# An antibody Fv against a DUF6096 family protein

The target is a DUF6096 family protein, or possibly one domain of it, from an uncultured Megasphaera species. Its site combines a helical surface, bearing both greasy and charged side chains, with neighboring loops. Every structure and binding effect described here is predicted by computation, not measured.

Target sequence: MKKSKPIQIGSTTYELYFTIADLRHIEQELGKSLISIVLQGPYTPTQITVDFLMAVLRYGLHDGDKRRTDEELYDLLDQYCADEAHNLDRLGYELLMALYDTGFFIPRTAAKTAVPGKKNPLPA

Starting Fv: VH: EVQLVESGGGLVQPGGSLRLSCAASGFTVYDYIIHWVRQAPGKGLEWVASIFSKFGGTSYADSVKGRFTISADTSKNTAYLQMNSLRAEDTAVYYCARGNPEAGLSISFAYWGQGTLVTVSS VL: DIQMTQSPSSLSASVGDRVTITCRASQSINSRLAWYQQKPGKAPKLLIYSASILQSGVPSRFSGSRSGTDFTLTISSLQPEDFATYYCQQGDSYPLTFGQGTKVEIK

Numbering runs sequentially along each chain. Binder residues are marked VH or VL, and unmarked residues belong to the target. Each variant is built on the incumbent, the best design so far, and compared with it.

At the start, VH L105 in CDR-H3 sits among P45, I48, D89 and Y93. In CDR-H2, VH F52 and VH F55 together cover P42, Y43, M97 and Y100. Salt bridges join VH K54 to D101 and VL R32 to D89.

## CDR-H1 and CDR-L1

The first variant changes VH Y to W at position 30 and VH D to W at position 31. The tyrosine hydrogen-bonds to the backbone of R108 and lies against A111 and K112, while the aspartate only grazes Y93. The calculation strongly disfavors the pair. No reliable binding mode emerges, perhaps because two adjacent indoles are too bulky here.

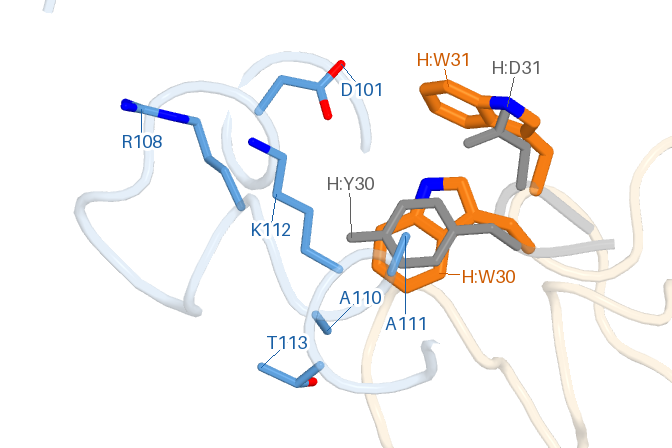
VH Y to W at position 30 and D to W at position 31 near R108, A111 and K112, with old side chains gray, new ones orange and target residues blue. In every panel, a dashed line is a polar contact in that particular model; the text counts only contacts that most of the models share.

Another variant combines VH Y to H at position 30 with VL R to A at position 32. Besides the tyrosine's contacts, this involves the arginine's contact with P45 and its salt bridge to D89. It is heavily disfavored, and the complex cannot be placed with confidence. Alanine cannot pair with a carboxylate and histidine has less reach than tyrosine, so either mutation could be responsible.

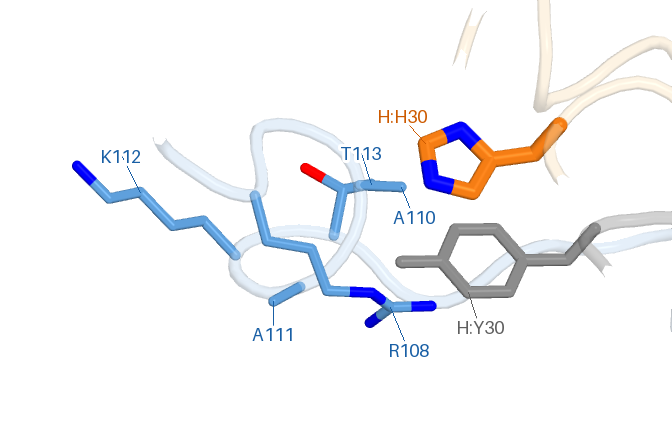
VH Y to H at position 30, with R108, A111 and K112.

## CDR-H2 and the rim of the site

VH S to T at position 59 alters a residue that just brushes L122. The calculation is indifferent. Threonine finds no lasting partner, and although VH F52 gains M97 and VH L105 gains G92, the extra methyl seems to matter little.

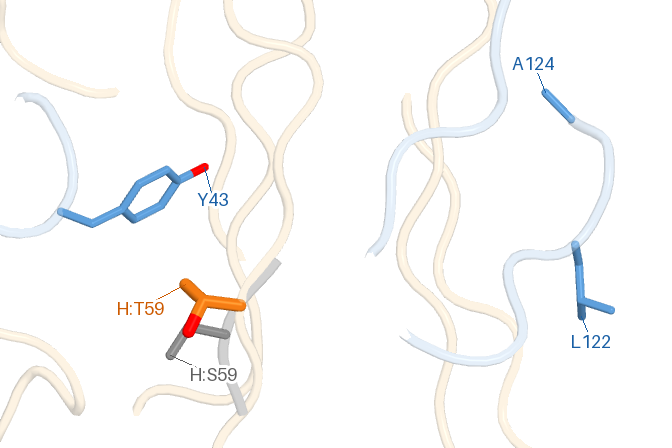
VH S to T at position 59, with Y43, L122 and A124.

Next come VH G to I at position 57, which lightly touches Y43, and VH E to T at position 102, which rests against R90. The result is about level with the incumbent. The pose shifts: isoleucine meets Y100 and I106, threonine nearly lets go of R90, and VH F52 and VH F55 both lose P42. With further contacts forming at M97 and T109, gains and losses plausibly cancel.

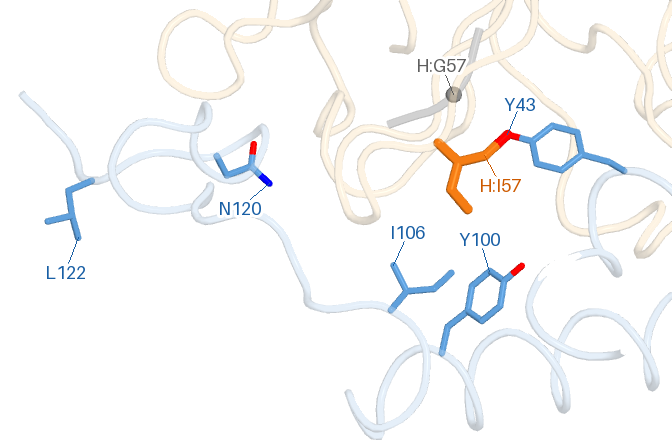
VH G to I at position 57, with Y43, Y100 and I106.

VH P to D at position 101 is paired with VL I to T at position 53. The proline lies on Y93 and the isoleucine on A85. This variant is disfavored by the calculation. The binder moves, and neither new residue keeps a stable contact. Trading two nonpolar contacts for more polar side chains is the likely cost.

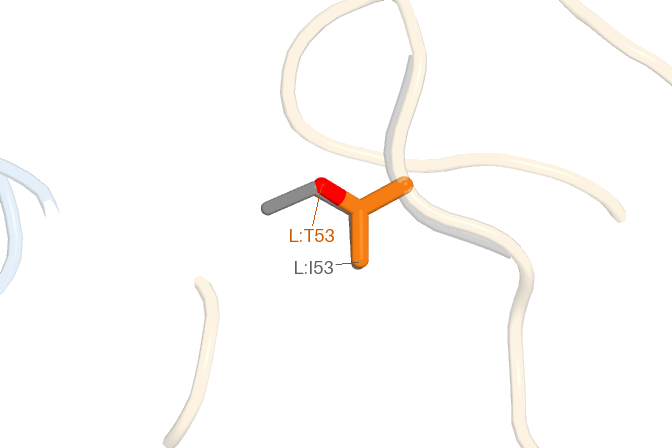
VL I to T at position 53, with the old binder laid onto the new pose and no target residue near enough to draw.

## Small side chains and their neighbors across the CDRs

VH D to I at position 31 and VH S to E at position 106 replace residues that skim Y93 and D89, respectively. The calculation disfavors them by a wide margin and finds no dependable pose. A glutamate near D89 could be repelled, though the isoleucine may contribute too.

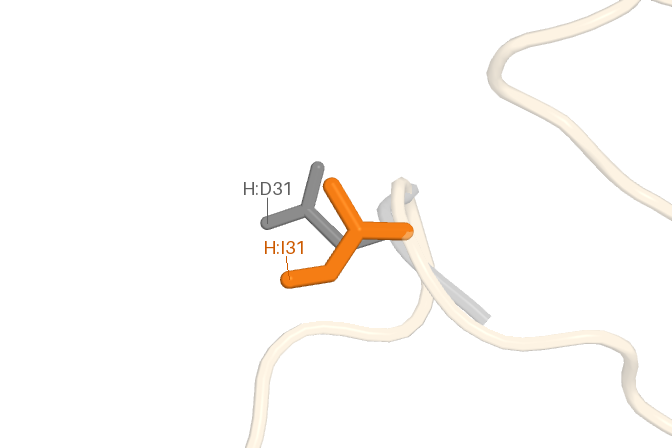
VH D to I at position 31, laid onto the earlier design's pose, with no target residue near enough to draw.

VH Y to F at position 30 alters the residue bonded to the R108 backbone, and VH G to V at position 104 alters one that passes lightly over D89, R90 and Y93. Together they are strongly disfavored, leaving the binding mode unresolved. Phenylalanine lacks the hydroxyl, and valine may crowd the helix or strain CDR-H3.

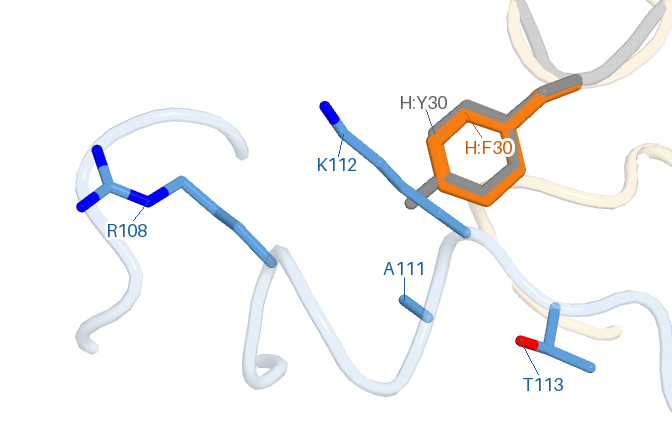
VH Y to F at position 30, laid onto the earlier design's pose, with R108, A111 and K112.

In CDR-H2, VH F to N at position 52 accompanies VH S to V at position 53. The phenylalanine lies against P42 and Y43, and the serine faintly contacts A111 and A114. The calculation sharply disfavors this variant and yields no trustworthy complex. A small amide is probably a poor substitute for a ring against proline and tyrosine, but valine's share is unknown.

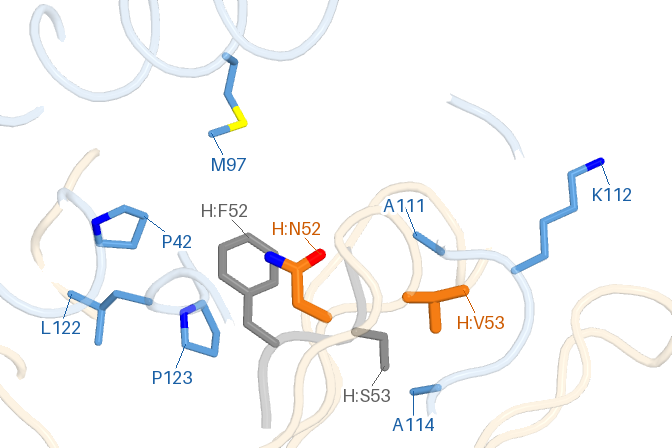
VH F to N at position 52 and S to V at position 53, with P42, M97, A111 and A114.

VH T to K at position 58, at the fringe of K119 and L122, comes with VL R to Y at position 32, the partner of P45 and D89. The pair is greatly disfavored, with no credible pose. Tyrosine, like alanine, cannot form the salt bridge, and the added lysine may repel K119.

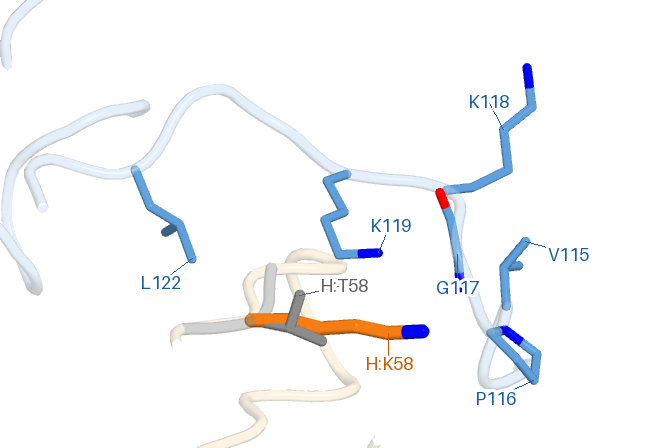
VH T to K at position 58, laid onto the earlier design's pose, with K118, K119 and L122.

## The tip of CDR-H3

VH L to V at position 105 shortens the side chain that contacts P45, I48, D89 and Y93, at a residue whose backbone hydrogen-bonds to that of D89. The calculation favors it, and it becomes the incumbent. Valine preserves all these interactions. Meanwhile VH I107 reaches P45, VH F55 reaches V38, and VH F52 gains a backbone hydrogen bond with Y43, although the bridge from VH K54 to D101 is lost. The more compact side chain probably lets the surrounding loops settle closer.

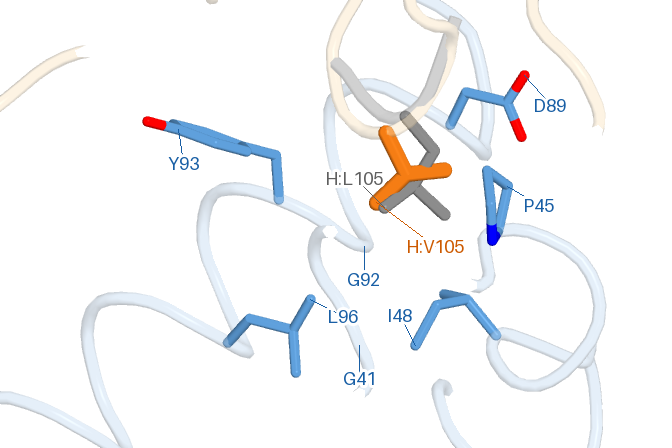
VH L to V at position 105, with P45, I48, D89 and Y93.

## CDR-H1 and CDR-H2 around Y100

With the valine in place, VH T to P at position 28 joins VH Y to W at position 30. The threonine has no regular partner, and the tyrosine now hydrogen-bonds to Y100 and touches A111. This variant is favored, and both mutations carry forward. Proline stays clear of the target and tryptophan only grazes Y100, so contacts do not explain the gain. Proline might stiffen the loop. Tryptophan, part of a disfavored pair earlier, is evidently acceptable in this setting.

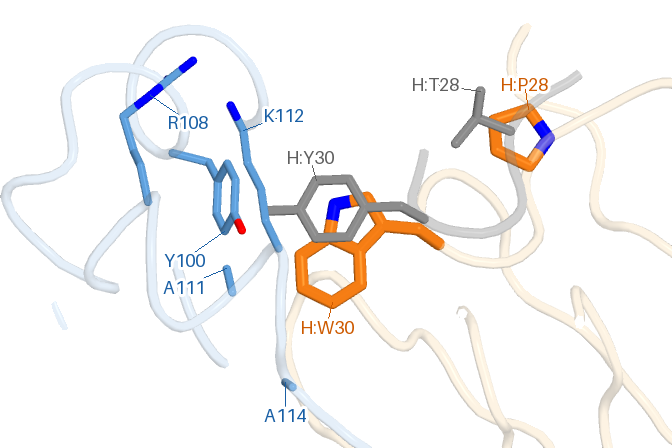
VH Y to W at position 30 and T to P at position 28, with Y100, A111 and K112.

VH W to Y at position 30, currently skimming Y100, is combined with VL D to N at position 92, at the edge of P45 and T46. The calculation registers no real difference, so the incumbent stays. Tyrosine recovers its hydrogen bond to Y100, and asparagine remains as peripheral as aspartate. Neither that bond nor the lost charge appears decisive.

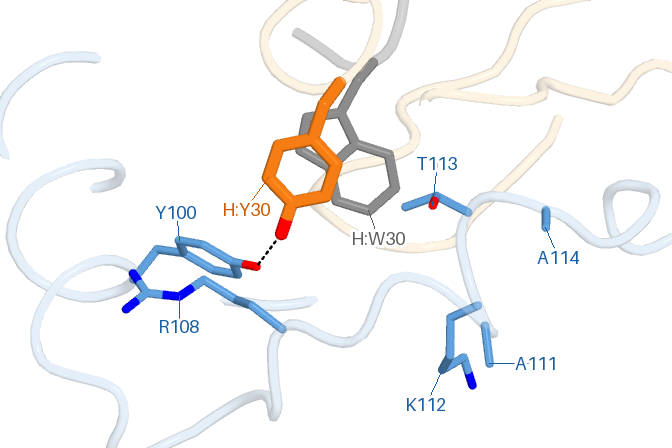
VH W to Y at position 30, with Y100, A111 and K112.

VH W to F at position 30 and VH S to T at position 53 replace residues in glancing contact with Y100 and P116, respectively. The outcome is again neutral, and neither is kept. Phenylalanine rests on A111, threonine brushes it, and VH K54 loses a backbone hydrogen bond with Y100. In this background, position 30 seems to accept several aromatic rings.

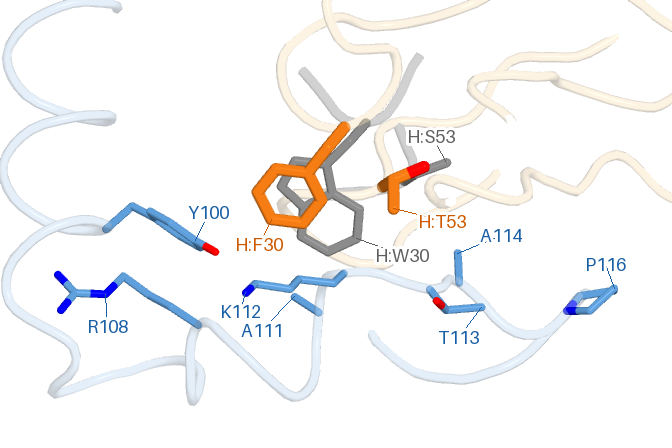
VH W to F at position 30 and S to T at position 53, with Y100, A111 and P116.

VH W to Y at position 30, still loosely beside Y100, is paired with VH F to M at position 55, whose ring contacts V38, P42, M97 and Y100. The calculation favors the combination, and both mutations are kept. The pose shifts, putting methionine against Y43 and Y100 and tyrosine against K112. VH I33 gains Y43, VH F52 gains M97, and VH K54 bridges to D101 again, while VH G57 and VL Y94 lose contacts with Y43. Flexible methionine may fit the two target tyrosines better than a rigid ring, though no variant tests it alone.

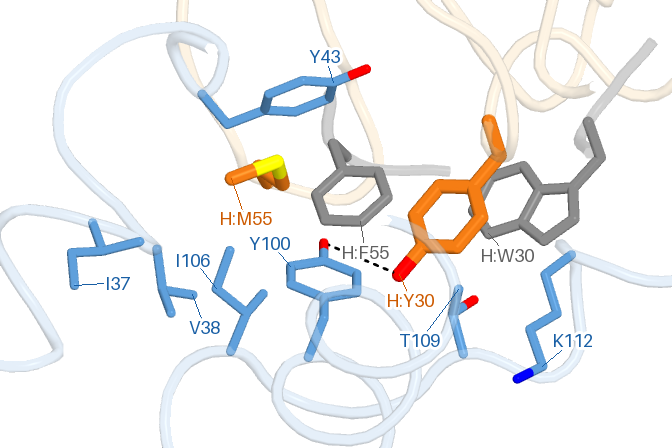
VH F to M at position 55 and W to Y at position 30, with V38, Y43, Y100 and K112.

## What the site asks of a binder

The best design carries VH T to P at position 28, F to M at position 55 and L to V at position 105, with tyrosine restored at position 30. It is strongly favored over the start, and its predicted interface is confident.

Final Fv: VH: EVQLVESGGGLVQPGGSLRLSCAASGFPVYDYIIHWVRQAPGKGLEWVASIFSKMGGTSYADSVKGRFTISADTSKNTAYLQMNSLRAEDTAVYYCARGNPEAGVSISFAYWGQGTLVTVSS VL: DIQMTQSPSSLSASVGDRVTITCRASQSINSRLAWYQQKPGKAPKLLIYSASILQSGVPSRFSGSRSGTDFTLTISSLQPEDFATYYCQQGDSYPLTFGQGTKVEIK

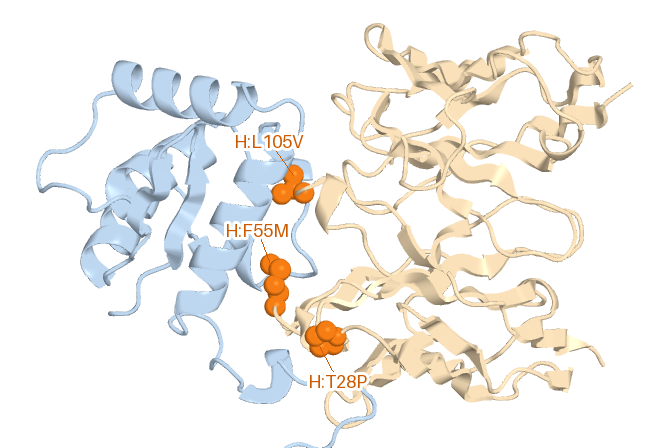
The whole final complex, with the target pale blue, the binder pale orange and side chains that differ from the start as orange spheres.

The predictions favor a compact hydrophobic residue at VH 105, nestled among Y43, P45, I48, G92 and Y93 with its backbone bonded to D89. Valine here is the only gain traced to a single mutation. They also favor nonpolar cover for P42, Y43, M97 and Y100, shared between an aromatic ring at VH 52 and methionine at VH 55, along with proline at VH 101 against Y93.

Positive charges complement the two aspartates: VL R32 serves D89, and VH K54 serves D101, although the lysine's bridge comes and goes and it lies near the like-charged K112. VH 30 takes an aromatic ring whose identity depends on context, and proline suits VH 28 without touching the target.

The predictions discourage removing VL R32, making VH 52 or VH 101 polar, putting bulky hydrophobic residues at VH 31, enlarging VH G104, and adding like charges beside D89 or K119. Each of these cautions comes from paired mutations, so the individual blame remains an inference.